Scientist: The target is the acyl carrier protein of a Cloacimonadota bacterium: MSVFERVKKIITDVMAVKETEVSAETSLANDLGADSLDYIALLQELEAEFNIQIPDADAQKLKTVEDTVKYIERKVNNKG

The starting nanobody, numbered sequentially along the chain, is: EVQLVESGGGLVQPGGSLRLSCAASGGTLSRSLIGWFRQAPGKEREFVAAINTTIGLTAYADSVKGRFTISADNSKNTAYLQMNSLKPEDTAVYYCAKYRRGSNWDWGQGTLVTVSS

Folding the sequences together gives this model.
């Protein structure tokens, strides 16, 4: 599965939304209504799934699903 | 299997402070998402605070921001909730929890906090 598909699955599980509601441009806060608990849980699952760490400074920049996927792709590729 | 035991609850006057502890055994709190939740009589359990123990990222319910502080000491395998400026509406059973997946948590048994004159 692609990084996008893996991220989408985690979002649907954490936020209890349908996969059809999640696209690259989907805003976590504005479109899906993520609260602070949803957000910190999402970050924890992403860290565990991809075996990465997402520092707070980086996490604050991840507004859309696409932002998140591109970030993860860079982190996974840089791990070599 | 991780087991979580909360302590530090009790009776306190409004404006007072308490520090809750959550000791883990049979597993680790390091590299984890740890949360505190509370349930007042007749109400649903609600989120209070969470901490990612790897990077220190925290989240708080709006009702406790500025008054409560979550922390963790990985060397003691223990998480804490410092509660300041307590109000009667903070009266509840407080639960420590360790996040699993898909918004599921492993729960402790709870510790009662009563804020009353």
């Amino acid at each position: 599965m692609s990084v996008f598909e893996r991220v989408k699955k985690i979002i649907t599980d954490v936020m209890a939304v349908k996969e059809t509601e999640v696209s690259a441009e989907t805003s976590l806060a504005n479109d899906l209504g993520a609260d602070s608990l949803d957000y910190i849980a999402l970050l924890q699952e992403l860290e565990a799934e991809f075996n990465i760490q997402i520092p707070d400074a980086d996490a604050q920049k991840l507004k859309t699903v696409e932002d998140t996927v591109k970030y993860i792709e860079r982190k996974v590729n840089n791990k070599g | 299997e991780v087991q979580l035991v909360e302590s530090g609850g009790g009776l306190v006057q409004p404006g007072g402070s308490l520090r809750l502890s959550c000791a883990a055994s049979g597993g680790t709190l390091s590299r984890s998402l740890i949360g505190w939740f509370r349930q007042a009589p007749g109400k649903e359990r609600e989120f209070v605070a969470a901490i990612n123990t790897t990077i220190g990222l925290t989240a708080y319910a709006d009702s406790v921001k500025g008054r409560f502080t979550i922390s963790a000491d990985n060397s003691k395998n223990t998480a804490y909730l410092q509660m300041n400026s307590l109000k009667p509406e903070d009266t509840a059973v407080y639960y420590c929890a360790k996040y699993r997946r898909g918004s599921n948590w492993d729960w402790g048994q709870g510790t009662l906090v009563t804020v009353s004159s």

Colleague: Every structure and outcome here is computed, and none has been confirmed by experiment.

Scientist: How should N52L, in CDR2, rank against the starting design, our baseline?

Colleague: Level with it in predicted binding, so the baseline stays. Asn52 hydrogen bonds to the target's Gln44 and Glu47, whereas leucine lies against Ile40 and Gln44. The binder's Thr54 takes over the bond to Glu47, which may help offset the losses.

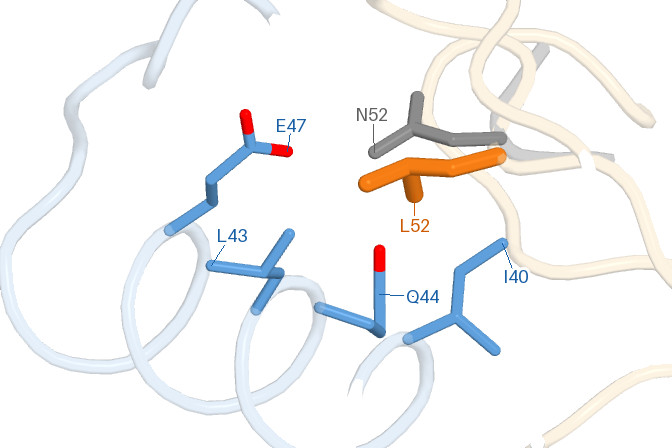
N52L near target Ile40, Leu43, Gln44 and Glu47, with the old side chain gray, the new one orange and target residues blue. In every panel, a dashed line is a polar contact in that particular model; a bond that most other predictions lack is treated as absent in the text.

Scientist: Is the nanobody a worse binder after L33F, in CDR1?

Colleague: Yes, it is predicted to bind far worse. Leu33 nestles against the target's Ile40, Ala41 and Gln44. With phenylalanine no reliable complex emerges, so I can only infer that the ring fits this helix surface poorly.

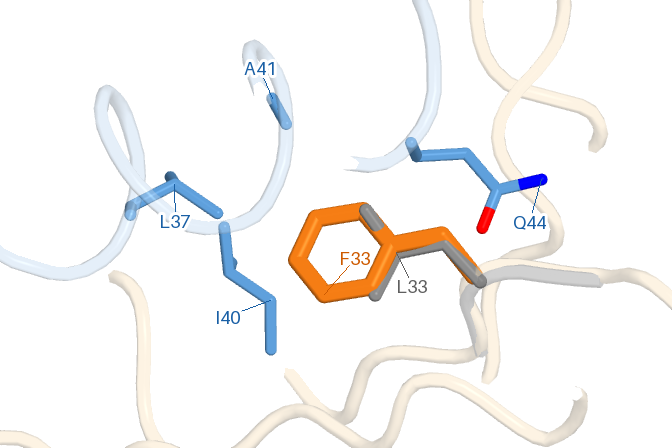
L33F laid onto the baseline's pose, near target Ile40, Ala41 and Gln44.

Scientist: If we make Y99T, in CDR3, do we lose affinity?

Colleague: Yes, predicted affinity falls sharply. Tyr99 covers the target's Ala41 and Glu45 and hydrogen bonds to Glu45. The variant has no dependable pose; threonine is probably too short for either job.

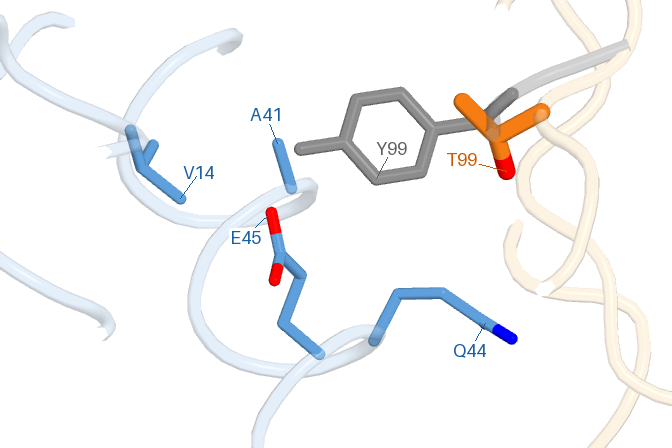
Y99T laid onto the baseline's pose, near target Ala41, Gln44 and Glu45.

Scientist: Weaker or stronger with I55N, in CDR2?

Colleague: Stronger, by prediction, and it becomes the baseline. Ile55 rests on Pro55 in a target loop. Asparagine instead hydrogen bonds to the target's Glu47 and the backbone of Ile54, suggesting that this spot suits a polar side chain.

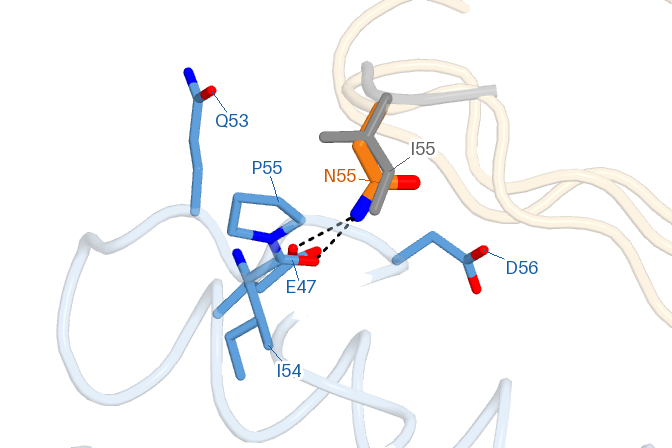
I55N near target Glu47, Ile54 and Pro55.

Scientist: With T58Y in CDR2 and R101H in CDR3, would the complex be more or less stable?

Colleague: Less stable in the prediction, so both are dropped. In this baseline, Thr58 only grazes the target's Ile40 and Arg101 its Glu45, and their replacements do the same. The contacts neither explain the loss nor single out a mutation.

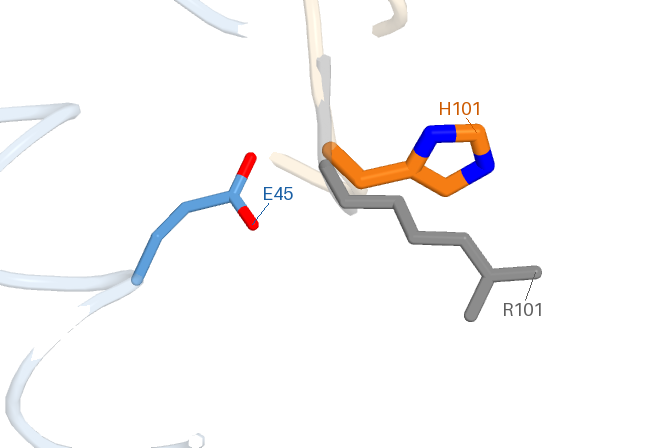
R101H near target Glu45.

Scientist: Where does S32D, in CDR1, rank?

Colleague: About level in computed binding, and it is not kept. Serine and aspartate both just brush the target's Gln44, so this position probably contributes little. A new backbone hydrogen bond from the binder's Tyr60 to the target's Ser36 brings no net gain.

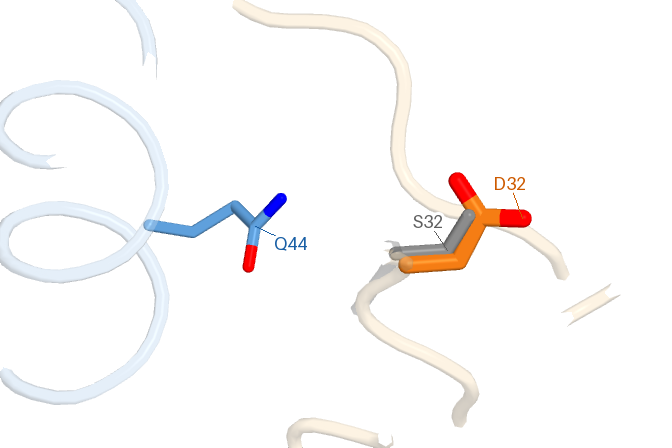
S32D near target Gln44.

Scientist: Does the nanobody bind worse after L33M?

Colleague: Yes, far worse by prediction. Methionine meets the same target residues as leucine: Ile40, Ala41 and Gln44. However, the binder's Ala50 and Ala59 lose Ile40, and Asn52 loses its bond to Gln44. New contacts elsewhere, including a salt bridge from Arg101 to the target's Glu49, do not compensate. Leucine's branched shape may help seat its neighbors.

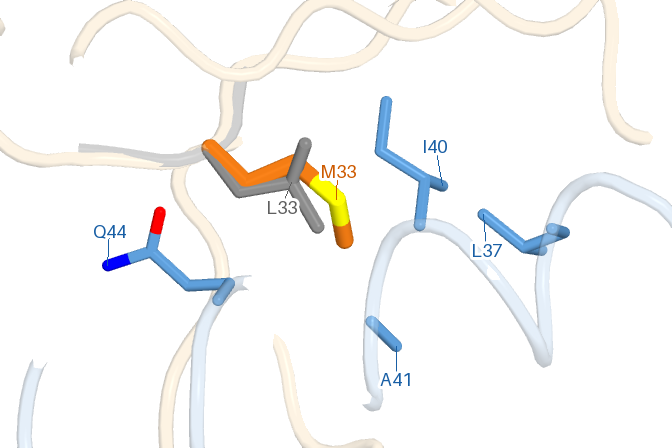
L33M near target Ile40, Ala41 and Gln44.

Scientist: Do we lose affinity with N52L together with S103R, in CDR3?

Colleague: No, we gain predicted affinity, and both enter the baseline. Arg103 keeps serine's hydrogen bond to the backbone of the target's Val14, leans against that valine and forms a salt bridge with Asp38. Leu52 again trades hydrogen bonds for contact with Ile40 and Gln44, while the bond to Glu47 from the binder's Asn55 gives way to one from Thr54. N52L alone was neutral in an earlier background, which points toward the arginine, but S103R is never tried by itself.

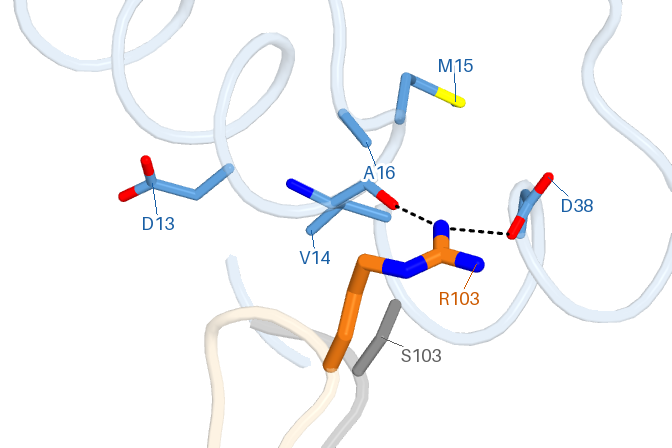
S103R near target Val14 and Asp38.

Scientist: And with L33H, weaker or stronger?

Colleague: Much weaker, as modelled. Leucine's fit against the target's Ile40, Ala41 and Gln44 gives way to no credible pose. An aromatic ring, a flexible chain and now a polar ring all fare badly, suggesting a need for leucine's particular shape.

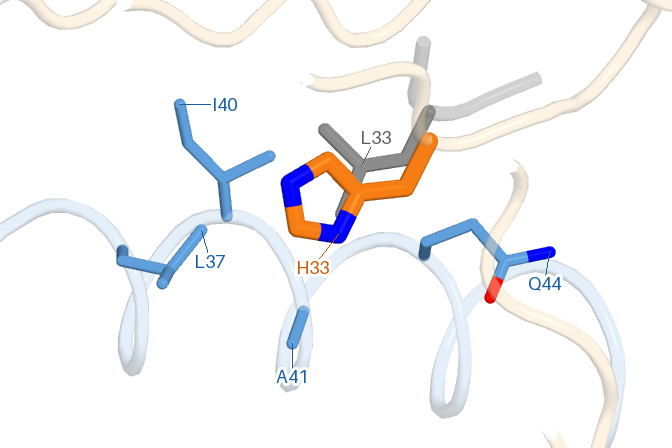
L33H near target Ile40, Ala41 and Gln44.

Scientist: Would Y99G make the complex more or less stable?

Colleague: Far less stable, by prediction. Glycine gives up tyrosine's contacts with the target's Ala41 and Glu45, hydrogen bond included, and hardly reaches Gln44. The binder's Leu52 shifts from Ile40 to Leu43. Arg101 gains salt bridges to the target's Glu45 and Glu49, but these apparently cannot replace the tyrosine.

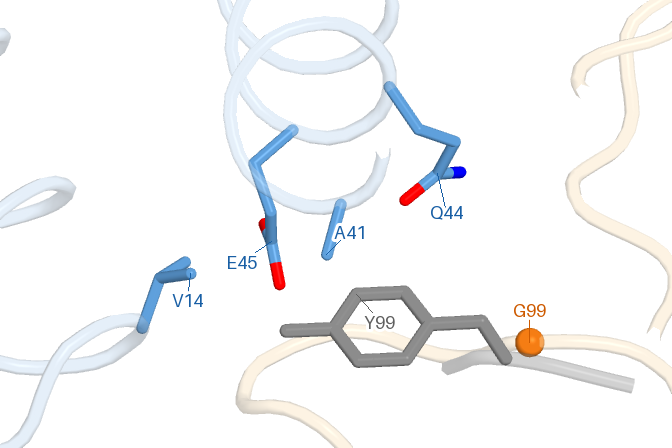
Y99G near target Ala41, Gln44 and Glu45.

Scientist: How does A59Y, in CDR2, rank against the baseline?

Colleague: Below it in predicted binding. Ala59 sits against the target's Ser36, and tyrosine extends to Leu37 and Ile40 as well. More contact is no help here; perhaps the ring crowds a close approach, though the contacts do not show that.

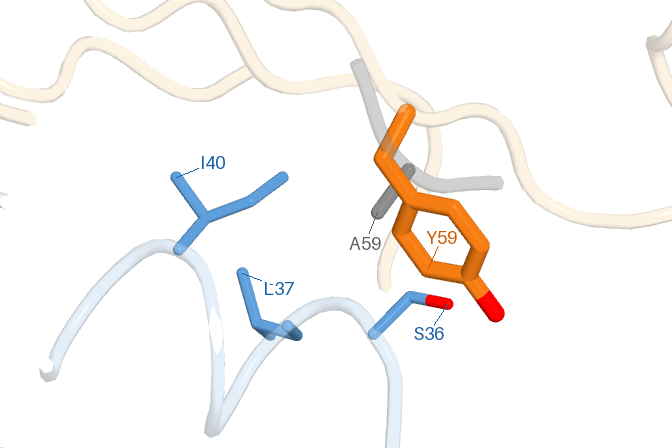
A59Y near target Ser36, Leu37 and Ile40.

Scientist: Is the nanobody a worse binder after N55T?

Colleague: No, it is expected to bind better, and this is the new baseline. Threonine loses asparagine's hydrogen bond to the target's Ile54 backbone and only skims Glu47, Gln53, Ile54 and Pro55. Elsewhere, the binder's Phe37 gains contact with Leu37, Ala50 with Ile40 and Thr54 with Gln53. A compact polar residue may let the surrounding surface settle better.

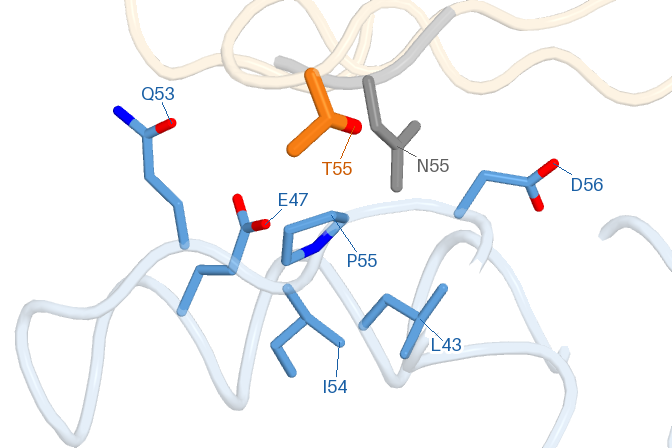
N55T near target Glu47, Gln53, Ile54 and Pro55.

Scientist: If we make I51P, in CDR2, does affinity fall?

Colleague: Yes, steeply in the prediction, with no trustworthy pose. Ile51 has only marginal contact with the target's Ile40, so the cause is probably structural. Proline restricts the backbone and lacks an amide hydrogen, and could distort the strand carrying the binder's Ala50 and Leu52.

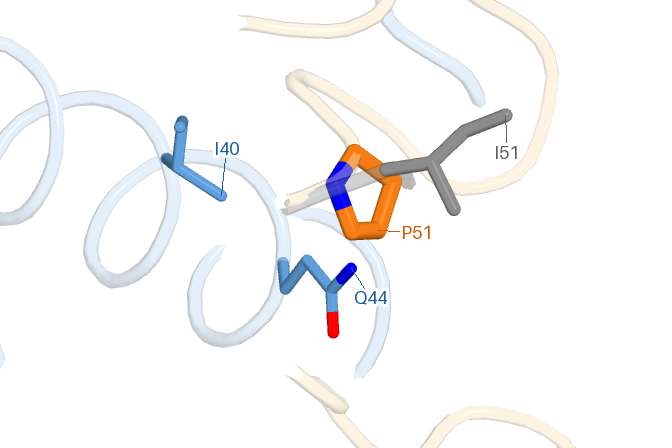
I51P near target Ile40 and Gln44.

Scientist: Weaker or stronger with G102D, in CDR3?

Colleague: Weaker, as computed. Aspartate preserves glycine's backbone hydrogen bond to the target's Glu45 and adds contact with Asp13. It also places a negative charge beside those acidic residues, so repulsion is a likely cause.

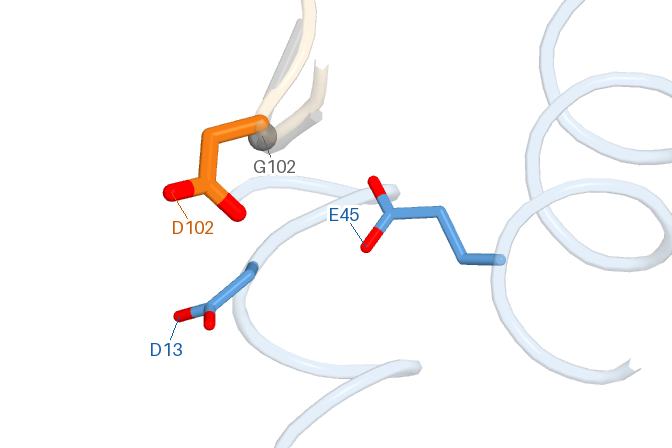
G102D near target Asp13 and Glu45.

Scientist: With L52D and L57G, both in CDR2, is the complex more or less stable?

Colleague: About equally stable by prediction, so neither is kept. Asp52 retains the target's Ile40 but loses Gln44 and approaches the like-charged Glu47, whose bond to the binder's Thr54 disappears. Gly57 gives up most of leucine's contact with the target's Ile40 and Asp56. These changes look costly, and the contacts do not explain why they are tolerated.

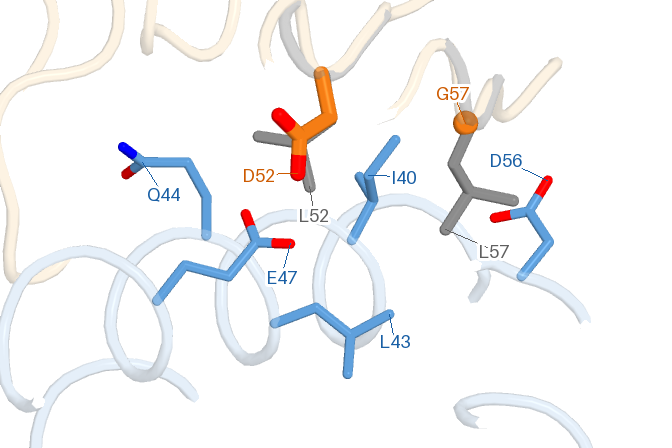
L52D and L57G near target Ile40, Gln44, Glu47 and Asp56.

Scientist: Where do Y99N and R100K, together in CDR3, rank?

Colleague: Far below the baseline in predicted binding. Asn99 loses the target's Ala41 and the hydrogen bond to Glu45, only brushing Gln44 and Glu45. Arg100 grazes Gln44, while lysine makes no lasting contact. The earlier results at position 99 make tyrosine's loss the likelier cause, although this round cannot separate the mutations.

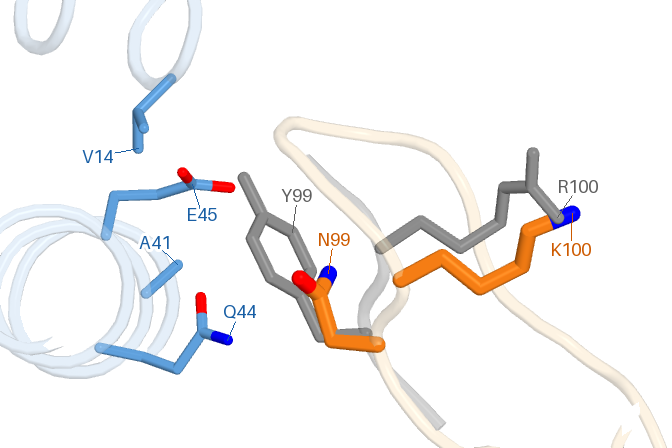
Y99N and R100K near target Ala41, Gln44 and Glu45.

Scientist: Do we lose affinity with L57I?

Colleague: No, predicted affinity rises, and the mutation is kept. Isoleucine holds leucine's contacts with the target's Ile40 and Asp56 and also reaches Leu43. Branching closer to the backbone seems to suit this hydrophobic patch.

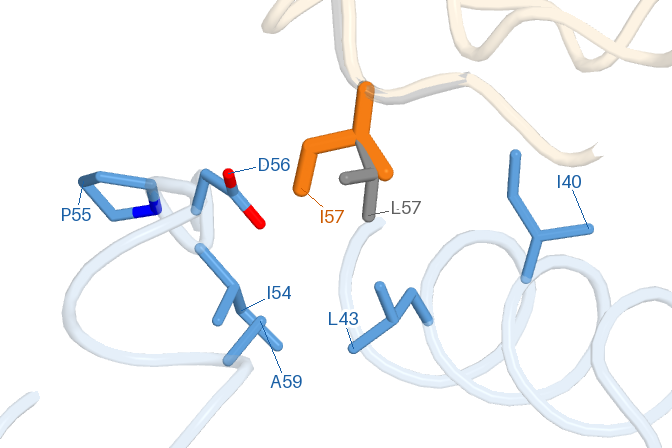
L57I near target Ile40, Leu43 and Asp56.

Scientist: Which design is best overall?

Colleague: That last one, carrying N52L, I55T, L57I and S103R. It has a confidently modelled interface and is predicted to bind far better than the start.

Its sequence is: EVQLVESGGGLVQPGGSLRLSCAASGGTLSRSLIGWFRQAPGKEREFVAAILTTTGITAYADSVKGRFTISADNSKNTAYLQMNSLKPEDTAVYYCAKYRRGRNWDWGQGTLVTVSS

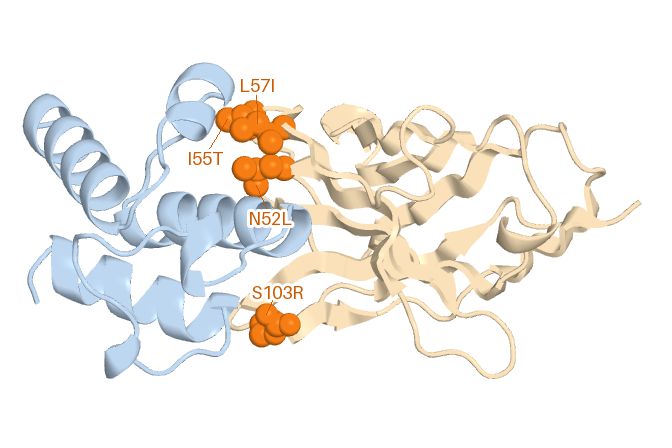
The final complex, with the target pale blue, the binder pale orange and side chains that differ from the start as orange spheres.

Scientist: What does this target want from a binder?

Colleague: The predictions favor close-fitting cover for the helix running from its Ser36 to Glu47. The binder's Leu33, against Ile40, Ala41 and Gln44, and Tyr99, covering Ala41 and bonding to Glu45, tolerate none of the replacements tried. Phe37, Phe47 and Trp105 supply aromatic contact with the target's Leu37, while the binder's Ala50, Leu52, Ile57 and Ala59 surround Ile40. Positions 52 and 57 allow some variation, though isoleucine is preferred over leucine at 57.

At the edges, the predictions favor a compact polar residue at binder position 55, beside Thr54 and its bond to the target's Glu47. They also favor Arg103, facing the target's Asp38 and gained alongside Leu52. They disfavor rings or methionine at binder position 33, smaller residues at 99, proline at 51, a bulky ring at 59 and a negative charge at 102.